Designing a minibinder for a bacterial DUF465 domain-containing protein

How can a small binder grip a helical surface where acidic and basic side chains crowd around hydrophobic ones? Burying nonpolar surface is favorable, but a charge stripped of water needs a partner. The target is a bacterial DUF465 domain-containing protein, and the binder has 65 residues in two helices joined by a loop. All structures and binding changes here are computed predictions, not observations.

Target sequence: MISKFFSEVKIMSEVGRDKALHKNIDTRIVELSREYHHGNDLIRDLKKVKLQLKDRIARAEKESKQLELFQEFKRKQDHIVRVDNTRLAKMERRDRKRRKALERKNAIS

Starting binder, the initial lead: SRERRERLKRFLRELESDLRDAAREIRVILDAGMDSEDDRRYWSNLLASIEAVLARIREIQRELA

Predicted complex (target, then binder):
């Protein structure tokens, strides 16, 4: 459980680097295609890396969004519980006061 | 031309350096261990693809030497 959370945080912190590498590779492919027609195999291999980076970036952003939504849901649920507990506590105080008032009334009579 | 050849050598050195850095970081991630088999497979496949590019770059560098 802790390892899974750590892994998700690690992925999020590295997305900026993955985007920078993707852009760098894209720029290099364009330069090689335009000015250097050496090794079409190199360009093909670079495009494979570029695609894998794009897929990883998209997955990381999806997972980050899902985590953000889950955390927001948890905070909202916790707020509802706190509000309900406060309401219940107020109701219990009112009931206690009513019981004490009734007990005092009966003791006088 | 000689100028074009030297520009290609420089581009390959820079690309190699970037890819070696990425591969090193991926190896650290894999060595730390992962709970998800899908995540481990993605990192491993990416590493293999990067290493294939590095091998190709080194072949071209030997030809240009």
């Amino acid at each position: 459980m802790i390892s899974k959370f750590f892994s998700e945080v690690k992925i999020m912190s590295e997305v900026g680097r993955d985007k920078a590498l993707h852009k760098n590779i894209d720029t290099r492919i364009v330069e090689l295609s335009r000015e250097y027609h050496h090794g079409n195999d190199l360009i093909r291999d670079l495009k494979k890396v570029k695609l894998q980076l794009k897929d990883r970036i998209a997955r990381a952003e999806k997972e980050s969004k899902q985590l953000e939504l889950f955390q927001e849901f948890k905070r909202k649920q916790d707020h509802i519980v706190r509000v309900d507990n406060t309401r219940l506590a107020k109701m219990e105080r009112r009931d206690r006061k009513r019981r004490k008032a009734l007990e005092r009334k009966n003791a006088i009579s | 031309s000689r100028e074009r050849r030297e520009r290609l050598k420089r581009f390959l050195r820079e690309l190699e350096s970037d890819l070696r850095d990425a591969a090193r970081e991926i190896r650290v991630i894999l060595d730390a261990g992962m709970d998800s088999e899908d995540d481990r497979r993605y990192w491993s496949n990416l590493l293999a693809s990067i290493e294939a590019v590095l091998a190709r770059i080194r072949e071209i560098q030997r030809e240009l030497a």

Substitutions always refer to the binder, and each variant is made from and compared with the current lead.

1. Problem: Is D38Q+Y42E+L46D, in helix 2, better, worse or the same for binding? Solution: Far worse, by prediction. Binder E42 gains a salt bridge to target R59, while Q38 makes no steady contact. Binder L46 trades packing on target L53 for an aspartate bridge to target R56. Binder D18 also loses its bridge to target R28, and binder I50 leaves target V49. The new charge pairs probably cannot repay these losses, though no substitution is isolated.

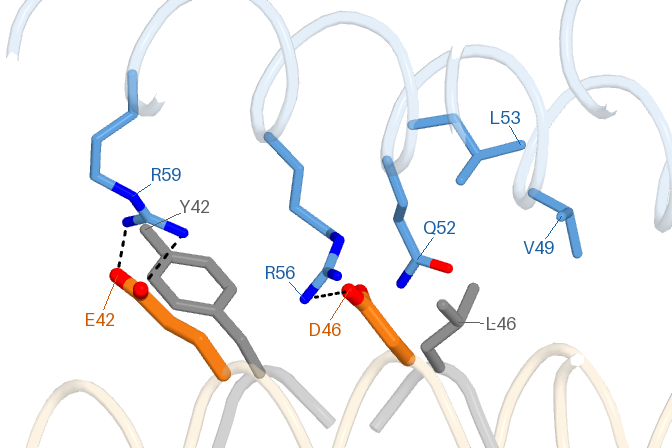
L46D and Y42E near target L53, R56 and R59, with old side chains gray, new ones orange and target residues blue. The close-ups each come from a single predicted structure, whose polar contacts are dashed; a bond that most other predictions lack is treated as absent in the text.

2. Problem: Would L8N, in helix 1, hurt how the binder sticks? Solution: Yes, it is predicted to hurt badly. The leucine rests against target Y36, whereas asparagine only grazes target E35. A polar amide is presumably a poor cover for the aromatic ring, and a new hydrogen bond from binder Y42 to the backbone of target Q52 does not compensate.

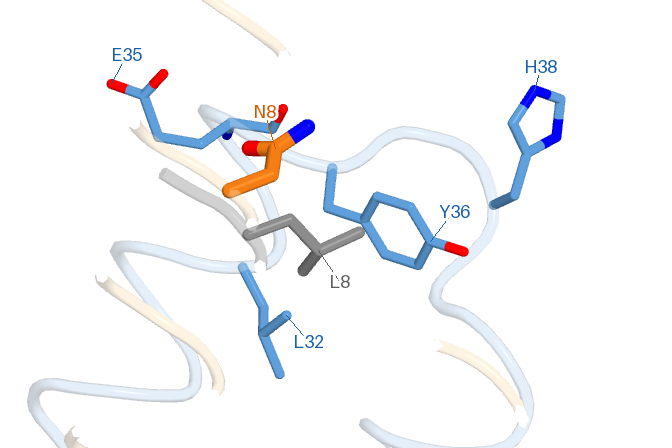
L8N near target E35 and Y36.

3. Problem: Predict the effect of I60S, in helix 2, on complex formation. Solution: It is predicted to be favored, and this variant becomes the current lead. Isoleucine packs against target L42; serine instead touches and hydrogen-bonds to target Y36. Binder R4 gains a hydrogen bond to target H37, and binder F11 meets target E35. The small hydroxyl side chain may let this end settle closer.

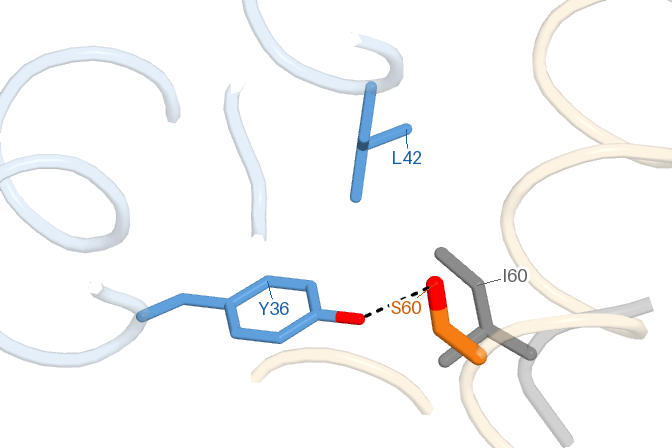
I60S with target Y36 and L42.

4. Problem: Is D18E+Y42M worth synthesizing for tighter binding? Solution: Likely yes; predicted binding improves, and both substitutions are carried forward. In helix 1, the longer E18 keeps the salt bridge to target R28 and adds a hydrogen bond to target N24. Binder M42 gives up tyrosine's hydrogen bond to target D18 but lies along target R59 as well as R56. Binder F11 shifts from target E35 to R28 and L32. Either extra reach or methionine's flexible packing could be responsible.

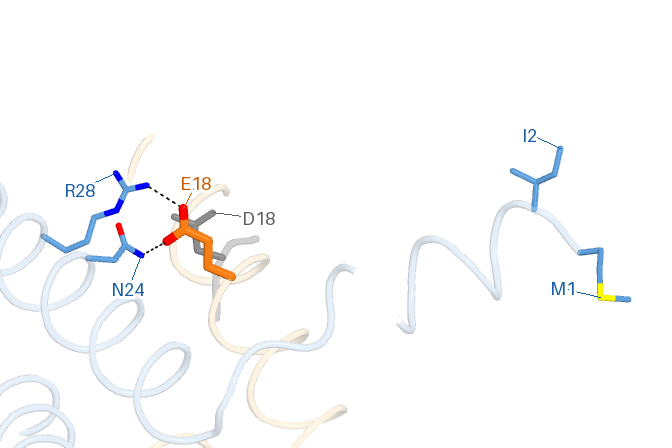
D18E with target N24 and R28.

5. Problem: How does E18K+E25L+R56I compare with the current lead? Solution: It is predicted to be far worse, with no reliable bound arrangement. In the current lead, binder E18 pairs with target R28, binder R56 bridges target D41 and D45, and binder E25 has no steady partner. Reversing one paired charge and deleting another plausibly explains the result, but the new contacts are unknown.

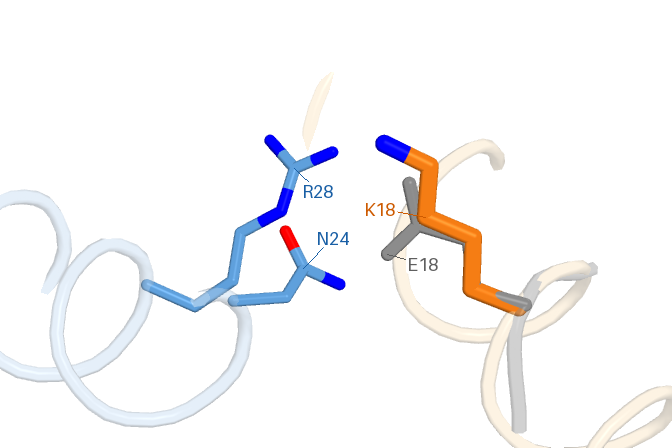
E18K near target N24 and R28, with the variant laid onto the earlier design's pose.

6. Problem: Would E18M+S49K weaken the binder's hold? Solution: Yes, it is predicted to. Binder M18 packs against target L21 and N24 but forfeits the N24 hydrogen bond and R28 salt bridge. In helix 2, K49 keeps serine's hydrogen bond to target Q52 while lying against target K48. The lost bridge or the adjacent positive charges could outweigh the added packing.

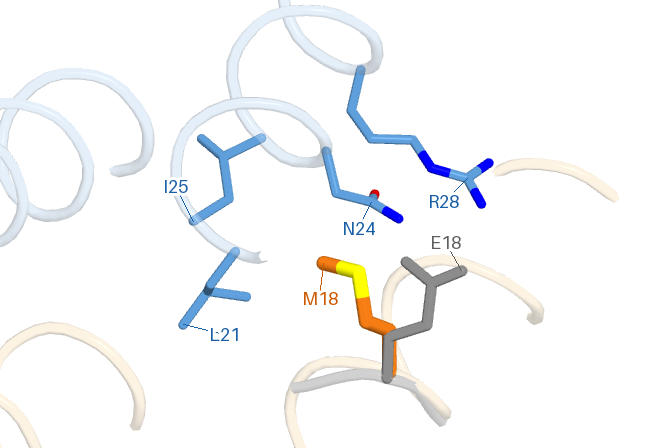
E18M with target L21, N24 and R28.

7. Problem: What does L8V+E14T+E25R, all in helix 1, do to complex formation? Solution: It is predicted to favor it, giving a new current lead. Binder V8 still covers target Y36 and also touches E35. Binder T14 surrenders a salt bridge to target R28. At position 25, arginine replaces an unpartnered glutamate and bridges target E14 and D18, despite nearby target R17. These bridges are a plausible source of the gain, although the substitutions are not separated.

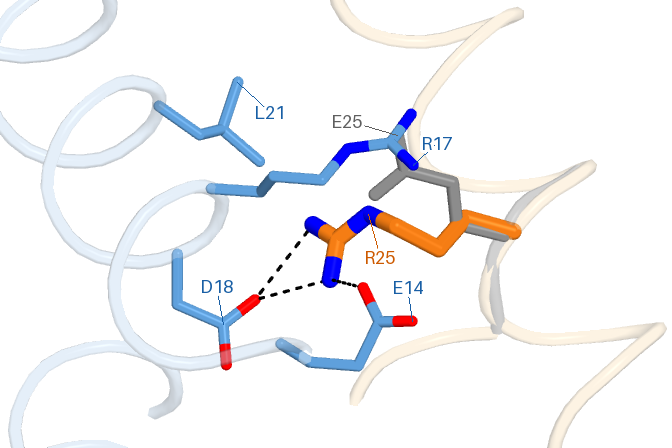
E25R with target E14, R17 and D18, with the old binder laid onto the new pose.

8. Problem: Is D38P+I57V worth making if tighter binding is the goal? Solution: Probably not; predicted binding is about unchanged, so the current lead stays. Before and after, binder position 38 only brushes target R59, and position 57 only brushes target L42. Such marginal helix 2 contacts seem to offer little to lose.

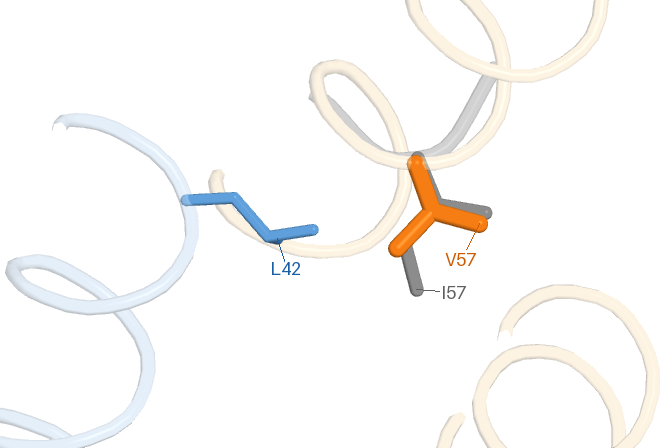
I57V beside target L42.

9. Problem: Is S49D+V53I a better, worse or equal binder? Solution: About equal in the prediction. Binder D49 keeps the hydrogen bond to target Q52 and adds a salt bridge to target K48. Binder I53 extends valine's packing on target D45 and L46 to V49. The contacts do not explain why these additions bring no gain.

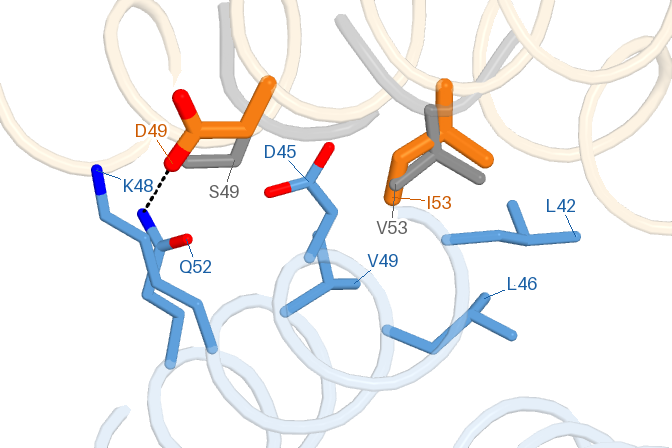
V53I and S49D with target D45, L46, K48, V49 and Q52.

10. Problem: Would V53A hurt binding? Solution: No real effect is expected. Alanine only skims target D45 and L46, where valine packs, while binder I57 gains contact with target L42. With isoleucine also tolerated, size appears to matter little here.

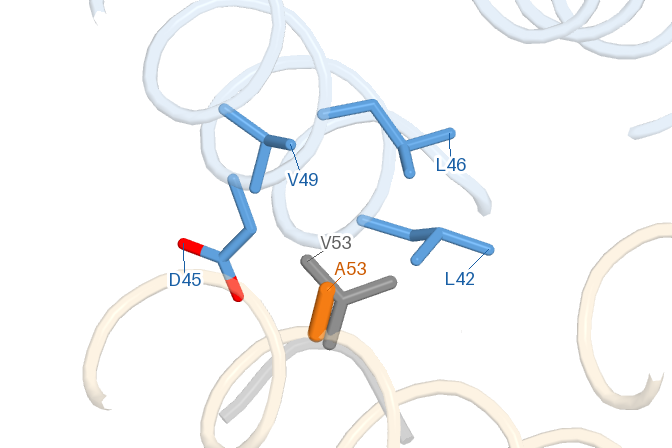
V53A with target L42, D45, L46 and V49.

11. Problem: Predict how D38P alone affects complex formation. Solution: It is predicted to leave it essentially unaffected. Proline, like aspartate, scarcely reaches target R59. Its place early in helix 2 may explain the tolerance, since a helix's first turn needs no backbone NH donors.

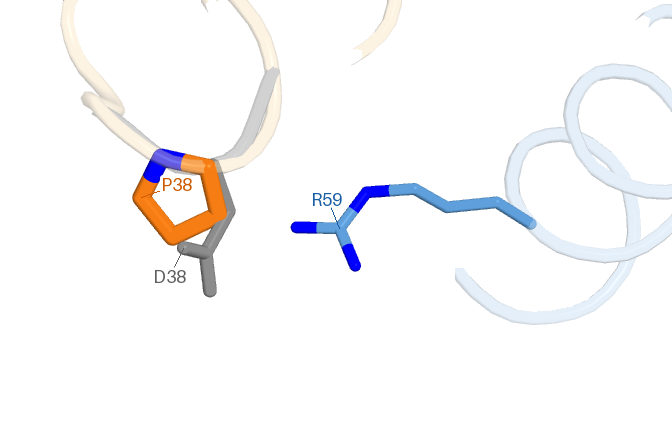
D38P near target R59.

12. Problem: Does A22G merit synthesis for a tighter grip? Solution: Probably not; computed binding looks unchanged. Both side-chain choices leave this helix 1 position just grazing target L21, so the methyl group apparently contributes little.

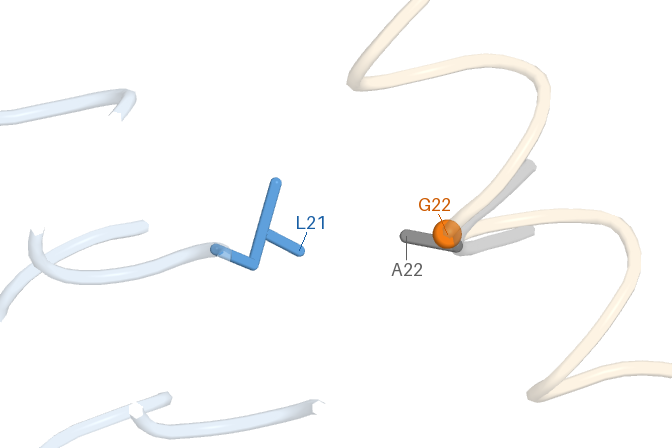
A22G beside target L21.

13. Problem: Is F11I better, worse or the same? Solution: Predicted to be about the same. From helix 1, isoleucine covers target E31, L32 and E35 just as phenylalanine does, suggesting that an aromatic ring is unnecessary.

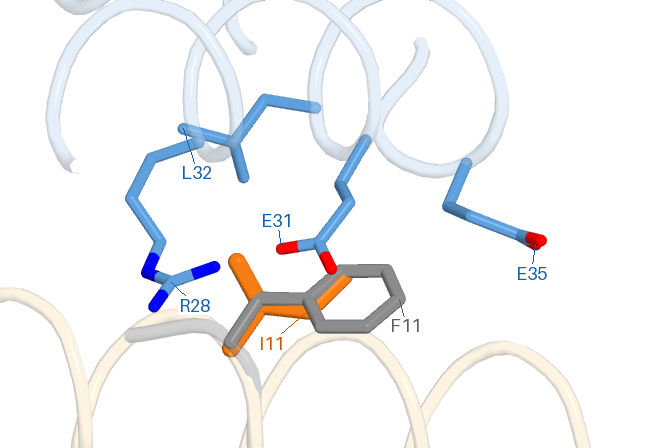
F11I with target E31, L32 and E35.

14. Problem: Would S36P, in the binder's loop, loosen the complex? Solution: No, the prediction shows little effect. Serine's faint contact with target R59 disappears, and binder L46 loses its packing on target L53, while binder R56 packs onto target D45. The interface seems to absorb these shifts.

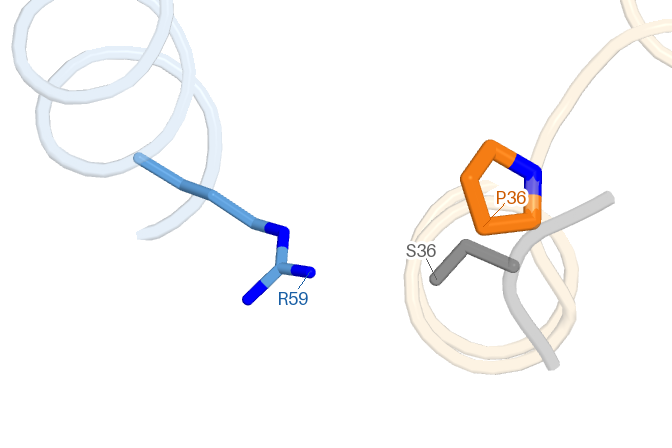
S36P near target R59.

15. Problem: How does D39E+L64K, in helix 2, affect complex formation? Solution: No real change is predicted. Binder E39 touches target I11, abandoning aspartate's bridges to target R56 and R59 but escaping target E63's like charge. Binder K64 loses leucine's contact with target Y36, which binder L12 now touches. The losses and gains may cancel.

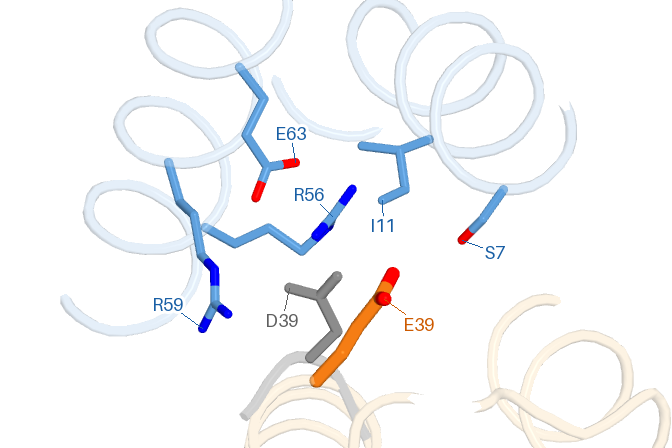
D39E with target I11, R56, R59 and E63.

16. Problem: Is F11R+L64I worth synthesizing to tighten binding? Solution: Probably not; modelled binding stays about level. Of phenylalanine's partners, binder R11 keeps only target E31, while binder R7 packs against target E35. Binder I64 preserves leucine's contact with target Y36. Position 11 evidently tolerates even a charge.

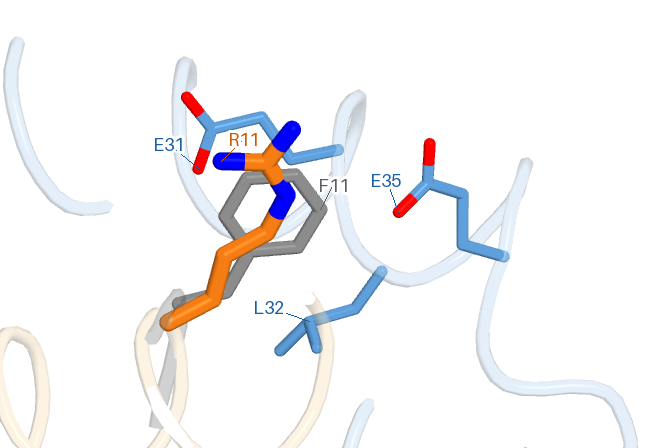
F11R with target E31, L32 and E35.

17. Problem: Where does T14I+V53A stand against the current lead? Solution: About level, by prediction. Binder I14, like threonine, hardly reaches target R28. Binder A53 again loosens contact with target D45 and L46 as binder I57 meets target L42, which may compensate.

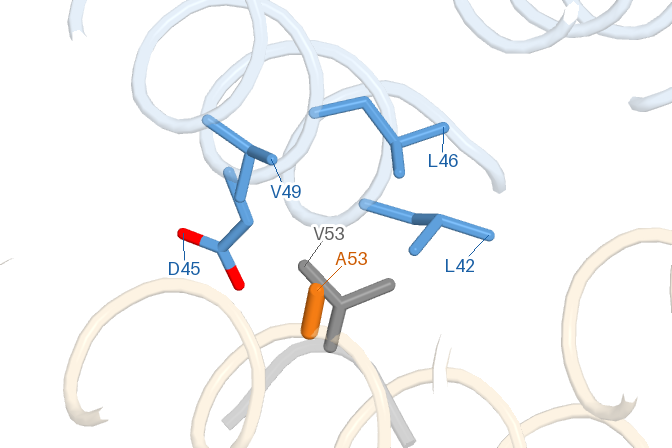
V53A near target L42, D45, L46 and V49.

18. Problem: Would G33S, in the binder's loop, hurt binding? Solution: No, likely no real effect is the prediction. Neither residue holds a steady target contact. Binder S36 gains a hydrogen bond to target R59 as binder D35 loses one to target S3, perhaps an even exchange.

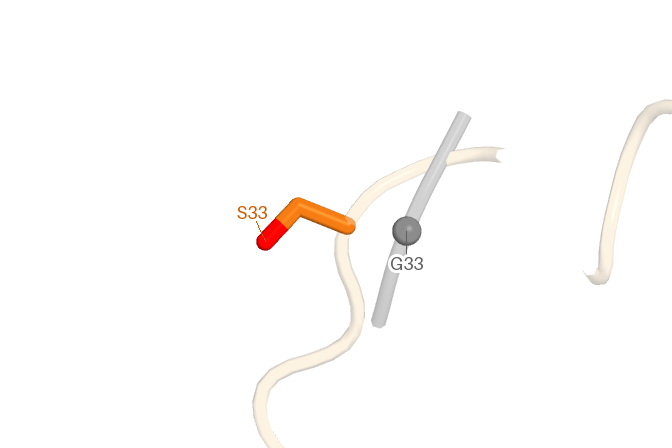
G33S, with no target residue close enough to be drawn.

The best design is variant 7, carrying L8V+E14T+D18E+E25R+Y42M+I60S. Its interface is modelled with confidence, and it is predicted to bind far better than the start.

Final sequence: SRERRERVKRFLRTLESELRDAARRIRVILDAGMDSEDDRRMWSNLLASIEAVLARIRESQRELA

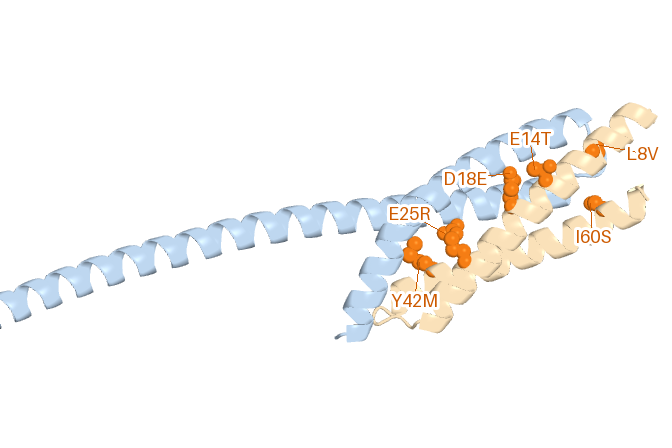
The final complex, target pale blue and binder pale orange, with side chains that differ from the start as orange spheres.

What does this target want? The predictions favor enclosing target Y36 with a hydrophobic residue at binder position 8 and a small hydrogen-bonding one at 60. They favor matched charges: binder E18 against target R28 and N24, binder R25 against target E14 and D18, and binder R56 against target D41 and D45. Nonpolar binder M42 lies along target R56 and R59, with binder L46 and I50 covering target L53 and V49. Apart from positions 8 and 60, this evidence comes from combined substitutions or modelled contacts alone.

Binder positions 11, 22, 33, 36, 38 and 53 tolerate the replacements tried. The predictions argue against asparagine at 8 and, less directly, against acids at 42 and 46 or removing the paired charges at 18 and 56. An added salt bridge does not by itself ensure tighter predicted binding.